The target is the bacterial putative lipopolysaccharide biosynthesis O-acetyl transferase WbbJ.

Target sequence: MILKLAKRYGLCGFIRLVRDVLLTRVFYRNCRIIRFPCYIRNDGSINFGENFTSGVGLRLDAFGRGVIFFSDNVQVNDYVHIASIESVTIGRDTLIASKVFITDHNHGSFKHSDPMSSPNIPPDMRTLESSAVVIGQRVWLGENVTVLPGTIIGNGVVVGANSVVRGSIPENTVIAGVPAKIIKKYNHETKLWEKA

Starting antibody Fv, with VH and VL each numbered sequentially: VH: QVQLVQSGAEVKKPGSSVKVSCKASGYTFTDYQIEWVRQAPGQGLEWMGIINPDDGFTDYNQRFKGRVTITADESTSTAYMELSSLRSEDTAVYYCARTELGSPFYLDLWGQGTLVTVSS VL: DIVMTQTPLSLSVTPGQPASISCRSSQSLLIGNGNGFLHWYLQKPGQSPQLLIYEASKRASGVPDRFSGSGSGTDFTLKISRVEAEDVGVYYCMQSLGRHATFGQGTKLEIK

Backbone model:
Amino acid sequence: MILKLAKRYGLCGFIRLVRDVLLTRVFYRNCRIIRFPCYIRNDGSINFGENFTSGVGLRLDAFGRGVIFFSDNVQVNDYVHIASIESVTIGRDTLIASKVFITDHNHGSFKHSDPMSSPNIPPDMRTLESSAVVIGQRVWLGENVTVLPGTIIGNGVVVGANSVVRGSIPENTVIAGVPAKIIKKYNHETKLWEKA
Amino acid sequence: QVQLVQSGAEVKKPGSSVKVSCKASGYTFTDYQIEWVRQAPGQGLEWMGIINPDDGFTDYNQRFKGRVTITADESTSTAYMELSSLRSEDTAVYYCARTELGSPFYLDLWGQGTLVTVSS
Amino acid sequence: DIVMTQTPLSLSVTPGQPASISCRSSQSLLIGNGNGFLHWYLQKPGQSPQLLIYEASKRASGVPDRFSGSGSGTDFTLKISRVEAEDVGVYYCMQSLGRHATFGQGTKLEIK
Repeated sequence: MILKLAKRYGLCGFIRLVRDVLLTRVFYRNCRIIRFPCYIRNDGSINFGENFTSGVGLRLDAFGRGVIFFSDNVQVNDYVHIASIESVTIGRDTLIASKVFITDHNHGSFKHSDPMSSPNIPPDMRTLESSAVVIGQRVWLGENVTVLPGTIIGNGVVVGANSVVRGSIPENTVIAGVPAKIIKKYNHETKLWEKA
Repeated sequence: QVQLVQSGAEVKKPGSSVKVSCKASGYTFTDYQIEWVRQAPGQGLEWMGIINPDDGFTDYNQRFKGRVTITADESTSTAYMELSSLRSEDTAVYYCARTELGSPFYLDLWGQGTLVTVSS
Repeated sequence: DIVMTQTPLSLSVTPGQPASISCRSSQSLLIGNGNGFLHWYLQKPGQSPQLLIYEASKRASGVPDRFSGSGSGTDFTLKISRVEAEDVGVYYCMQSLGRHATFGQGTKLEIK
């Protein structure tokens, strides 16, 4: 086993793996492995589920009263960023590819009647607006996907790489684009992915 | 002794502003967020907002429509809450309280309260 | 906002007798496996509120073991096994899950 791991990762990579496993067991007991470095700013509440796995460069920002919740067996790849001032929840068995960004808030509102959102006001002085993000079970977020405030992704959704997701996405669909649109739906009677 | 000590009672006219101070002692100021809660006479508790004194992040109850500004001075271990455009219904006791970073947001220590009276 | 509803709003108890206060939230406070977003405070006459029970069932430092909390999801209960004279005051539940914390209306406990 040790020789296999050393061949796969090299000597330096094996040492990093051992470090990451030990640090995970000390500081993140419910997790399988968190690959360091990671950048966690937890003023709020961050809950990892059982067997959580991350790649390098994980960034979690829970500010104010923000909640980030992972259910069991969630896998997150390299350089994923999740930011919350309200809540972001991620269902069990979901896979999040590298460079995915998930946020539940914006600097300001673009609604007609909000004077704090005037373009003449610097963004950092604008009132924060938030809407909870819910990502279902067995979702696959492709590389470099952006999930915007208020997004609800149903179970079994596949999101194509480089997509921007907003709104409510029905279960068992394939979506892609900017903004993402449904391109396939799974038909349980035929057991096939059908063009939407 | 671990405590939060607030500034004294104030009487204000409608349309003016009030700034209440909350000085922390006996603990590491930047290990906790400061939250503000008010209580109108004979009424319950109403959450107003929160600050992380280390980086200055704030969030507010939208009921106050931008009338509340919360600040902190790390060098003096003091948080401030300013309420502008005062109305008679803003007459209340204003409390600061702390919550430990990364906790589920229970308020384990409260200031003594500051009565703000807005008389028309 | 999450609405917190306490019952009863007033409670008059003979010393030595038990008391029970209910708190119901308008939506579940359960995230994952935890009940960590419901807390209880006691405001004694003329004082600021003080933490009594945190995370639904954990007693704050210095709180006697006659106080206990229970419940999950939307329904939570504070119990006092034997009420004493120093327990007089107003009891508040608070949810801490939402972006804005909210409190119940309060339950005033008095001695008969």

Every structure and effect on binding described here is computed by a predictive model, not measured.

What does VH N52->R/F57->Y do to the starting design? Both positions lie in CDR-H2, where N52 hydrogen-bonds to target D43 and F57 rests against target F63, G64, I85 and L128.

The predicted effect is strongly negative, so the starting design remains the current lead. No reliable binding arrangement emerges. Arginine may be too long for the space beside D43 despite its complementary charge, but neither swap is tested alone.

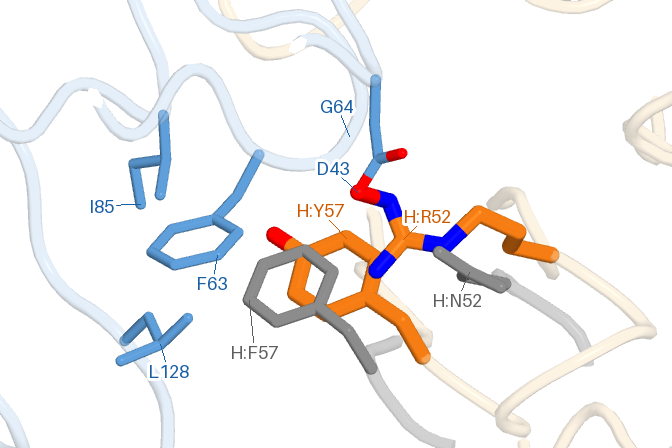
VH N52->R/F57->Y, with old side chains in gray, new ones in orange, and target D43, F63, G64, I85 and L128 in blue. These views use one predicted model apiece and draw its polar contacts as dashes; the discussion ignores those that don't recur across predictions.

How does VH F57->Q/L101->E fare? F57 covers the largely nonpolar patch around target F63 and I85, while L101 in CDR-H3 leans on target D43.

This design underperforms badly in silico, cannot be placed confidently on the target, and is dropped. Plausibly, glutamine is too polar for the patch, glutamate is repelled by D43, or both.

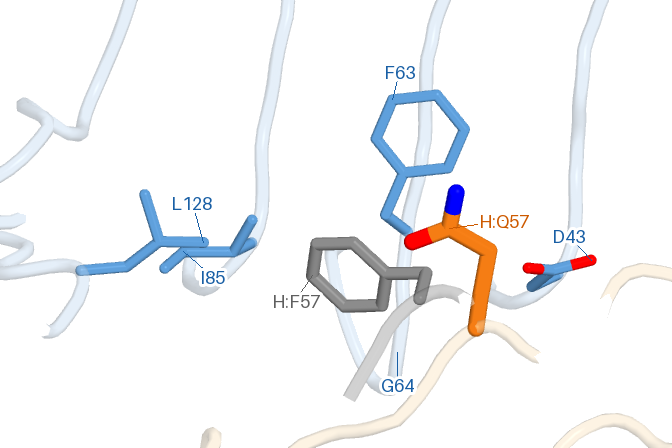
VH F57->Q beside target D43, F63, G64, I85 and L128.

What about VH F57->Q/VL N33->D? The ring on that same patch is now replaced together with a CDR-L1 asparagine that has no consistent target contact.

Predicted binding is greatly reduced, again with no dependable structure, and the current lead stands. Suspicion falls on VH F57->Q, which this design shares with the previous one, though the added negative charges could also matter.

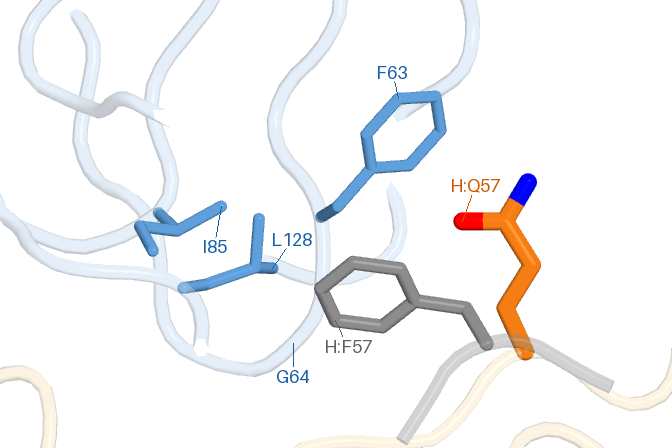
VH F57->Q with target F63, G64, I85 and L128.

What follows from VL G34->V? This CDR-L1 glycine makes no lasting contact with the target.

The swap is predicted to be beneficial, and this design becomes the current lead. Valine lies against target N47 and F69, both in strands. The likely gain comes from having a side chain that reaches surface glycine leaves uncovered.

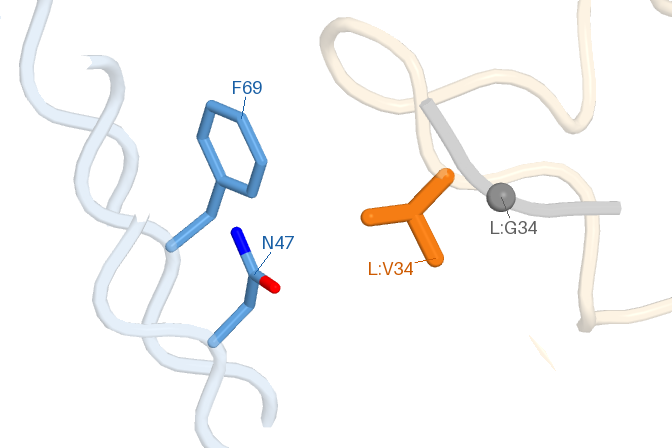
VL G34->V next to target N47 and F69.

How does the complex respond to VL S96->W? This CDR-L3 serine hydrogen-bonds through its backbone to target R65.

Predicted binding is essentially unchanged, and serine stays. Tryptophan presses against R65 in place of the hydrogen bond, and VH F105 reaches target V67. However, VH W47 loses target R65, VL V34 loses target N47, and VL F37 loses target S45. Gains and losses appear to cancel.

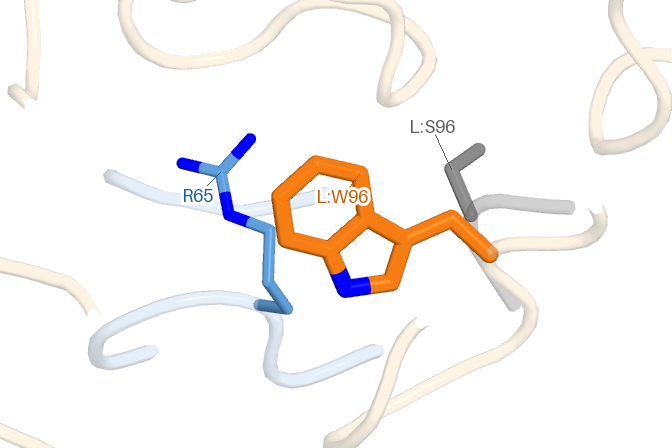
VL S96->W beside target R65.

What is the effect of VH Q33->Y? From CDR-H1, glutamine touches target D43 and hydrogen-bonds to the target backbone at D43 and G64.

The swap is predicted to be about neutral and is not kept. Tyrosine preserves those bonds and also rests on G64. VH P104 gains contact with target G44 and R65, while VH W47, I50 and F105 lose contact with target R65, G64 and G44, respectively. The ring seems mainly to redistribute the packing.

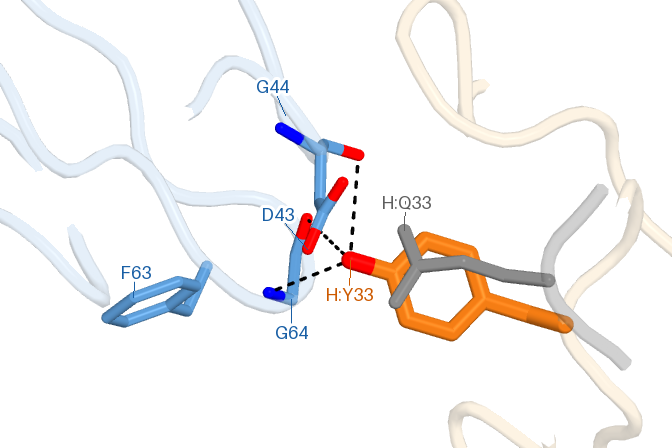
VH Q33->Y among target D43, G44, F63 and G64.

What happens with VL V34->N? The current lead's valine sits against target N47 and F69.

The predicted effect is negligible, so valine is retained. Asparagine exchanges that packing for a hydrogen bond to N47, suggesting that a small side chain can serve here through either polar or nonpolar contact.

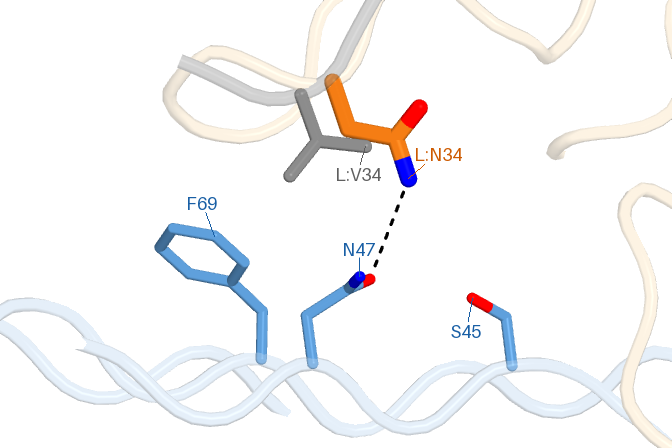
VL V34->N near target S45, N47 and F69.

Where does VH E100->N take the design? This CDR-H3 glutamate only grazes target D43.

The swap is predicted to destabilize the complex and is discarded. Asparagine finds no regular target partner. Elsewhere, VH Q33 loses its hydrogen bond to target G64, VH W47 parts from target R65, and VL V34 parts from target F69. Removing an acid near D43 might look helpful, but these scattered losses suggest that glutamate supports the loop's position.

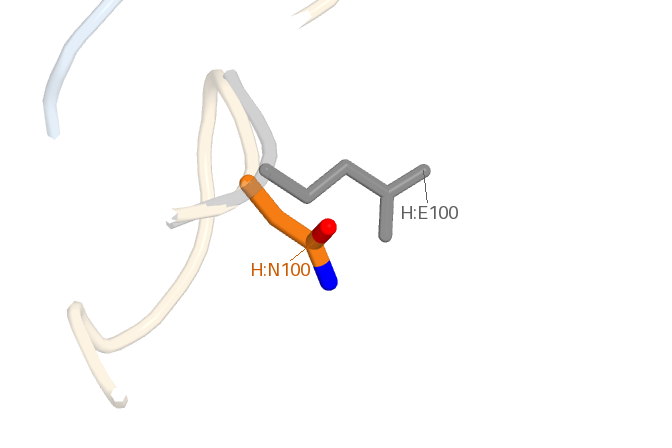
VH E100->N, with no target residue near enough to be drawn.

How does VH F105->H compare with the current lead? The CDR-H3 phenylalanine lies against target G44, S45 and R65.

It outperforms the current lead in silico and replaces it. Histidine still touches G44 and R65, and adds hydrogen bonds to the target backbone at D43 and G64. A smaller, more polar side chain probably suits this loop, whose backbone offers accessible bonding partners.

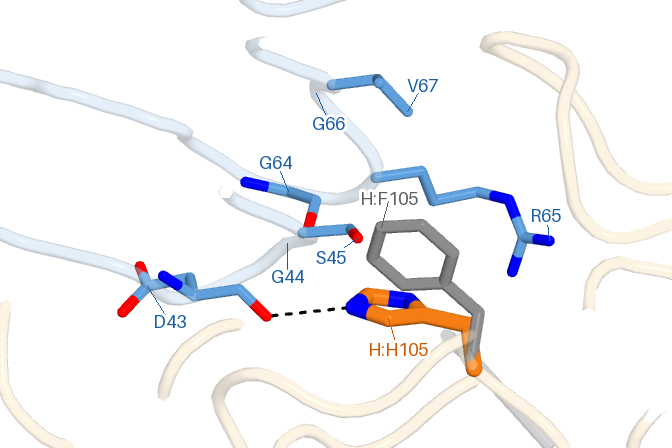
VH F105->H with target D43, G44, S45, G64, R65, G66 and V67.

What does VL R99->I bring? This CDR-L3 arginine lies along target I85, E86 and S130, hydrogen-bonding to S130 and to the backbone of target L128.

Predicted binding is about the same, and arginine stays. However, the antibody is modelled in a different placement, with isoleucine against target T173, I182 and K185. The tie therefore does not show that isoleucine can do arginine's job at the original site.

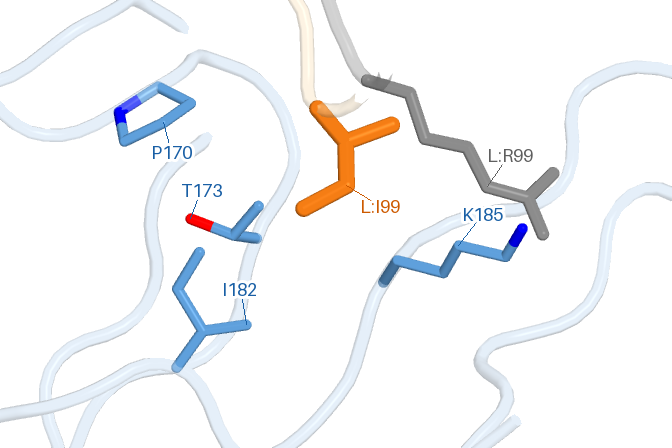
VL R99->I, with the binders superimposed, beside target P170, T173, I182 and K185.

What comes of VH E35->K? This CDR-H1 glutamate forms a salt bridge with target R65.

The swap is predicted to be severely deleterious and is rejected. No trustworthy model of the complex results. The likely cause is that lysine removes the salt bridge and sets a positive charge opposite R65.

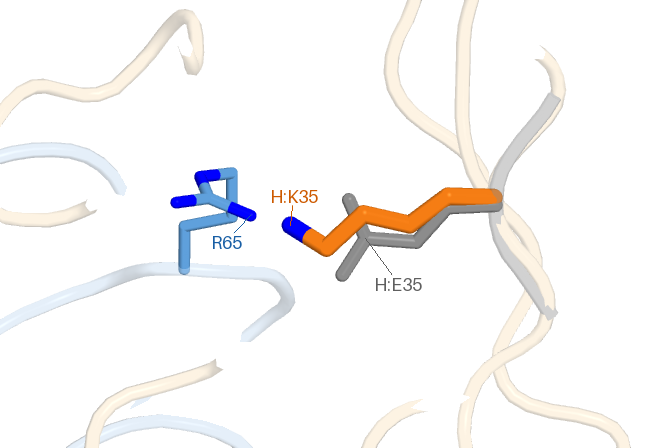
VH E35->K, overlaid on the earlier design's placement, beside target R65.

How does VL I31->L play out? In the current lead, this CDR-L1 isoleucine touches target F69 and T89.

The predicted effect is roughly neutral, leaving isoleucine in place. Leucine keeps F69 but gives up T89, which suggests that either aliphatic shape will do.

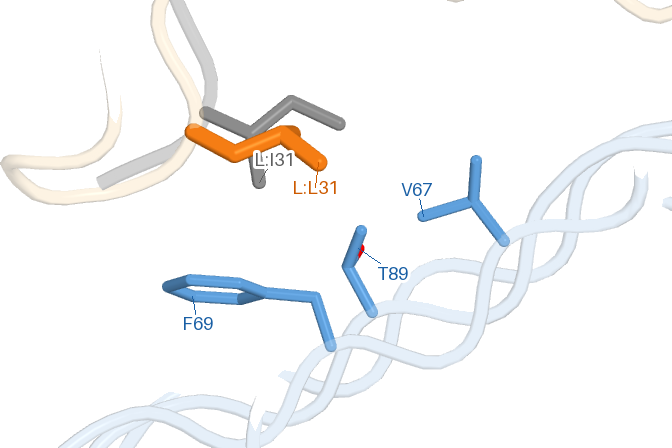
VL I31->L near target V67, F69 and T89.

What results from VH H105->S/VL G32->F? The histidine bonds to the backbone of target D43 and G64 and touches target G44 and R65, while the CDR-L1 glycine just brushes target F69.

Predicted binding is improved, and both swaps enter the current lead. Serine only skims G44 and R65, but phenylalanine spreads over target F69, F70, S71, T89, I90 and G91. VH D55 trades its closeness to the like-charged target D43 for a salt bridge with target R41. VH Q33 settles against target G64 and VL F37 against target F69, while VL I31 loses target T89. The new aromatic packing may outweigh the lost hydrogen bonds, or serine may let the loops settle, so neither swap can take the credit alone.

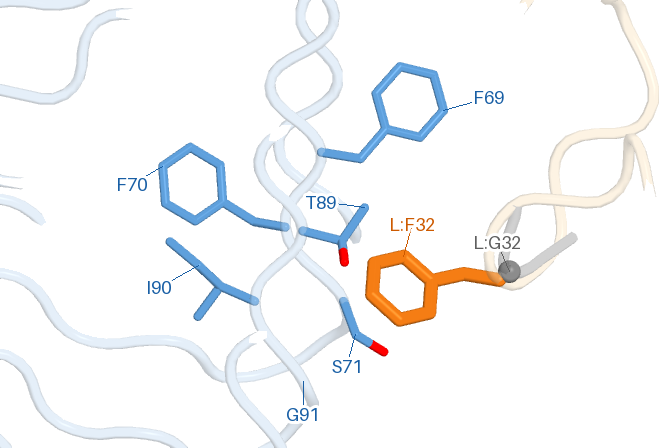
VL G32->F with target F69, F70, S71, T89, I90 and G91.

What does VH F57->M/S105->Q do? F57 still covers target F63, G64, I85 and L128, and S105 is scarcely in contact with target G44 and R65.

This design performs on a par with the current lead in silico and is not adopted. Methionine keeps only F63, while glutamine touches G44 and hydrogen-bonds to the backbone of target D43. VH D59 picks up target I85, but VH Q33 and VL F37 lose their packing against target G64 and S45, respectively. Methionine may be an adequate nonpolar substitute, or glutamine may offset its cost.

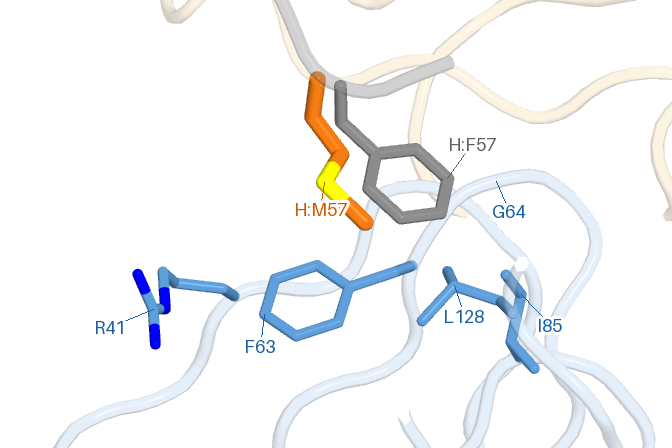
VH F57->M beside target R41, F63, G64, I85 and L128.

The best design overall carries VH F105->S and VL G32->F/G34->V. It far outperforms the starting design in silico, and its interface is predicted with confidence.

Final sequence: VH: QVQLVQSGAEVKKPGSSVKVSCKASGYTFTDYQIEWVRQAPGQGLEWMGIINPDDGFTDYNQRFKGRVTITADESTSTAYMELSSLRSEDTAVYYCARTELGSPSYLDLWGQGTLVTVSS VL: DIVMTQTPLSLSVTPGQPASISCRSSQSLLIFNVNGFLHWYLQKPGQSPQLLIYEASKRASGVPDRFSGSGSGTDFTLKISRVEAEDVGVYYCMQSLGRHATFGQGTKLEIK

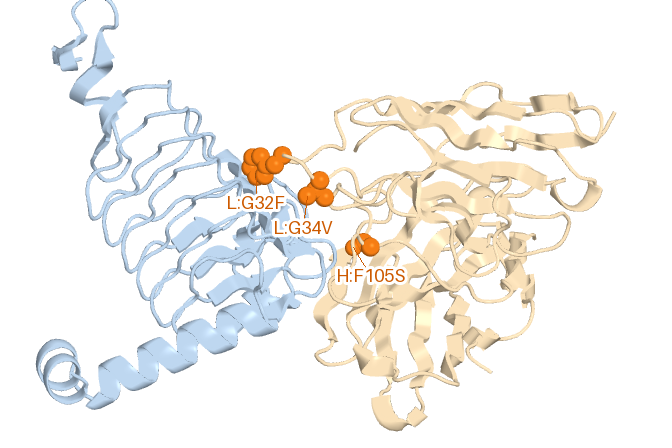
The whole final complex, with the target in pale blue, the binder in pale orange, and side chains that differ from the start as orange spheres.

Against WbbJ, the predictions favor a polar center flanked by nonpolar packing. Target R65 calls for an acid at VH 35, supported by VH W47 and backbone hydrogen bonds from VL S96 and G98. The target stretch from R41 to G44 is met by acidic VH D55, the hydrogen-bonding side chains of VH Q33 and N52, and the backbone of VH G102 and S103. VH 105 appears to suit a polar residue: histidine, or serine when paired with VL F32.

On one flank, the predictions favor covering the surface around target F69, with phenylalanine at VL 32 in that pairing, an aliphatic residue at VL 31, and valine or asparagine rather than glycine at VL 34. On the other, they favor a nonpolar side chain at VH 57 against target F63, with VL R99 apparently helping to hold the original placement. They argue against a positive charge at VH 35, against asparagine in place of VH E100 and, less certainly because these swaps never appear alone, against arginine at VH 52, glutamine or tyrosine at VH 57, and glutamate at VH 101.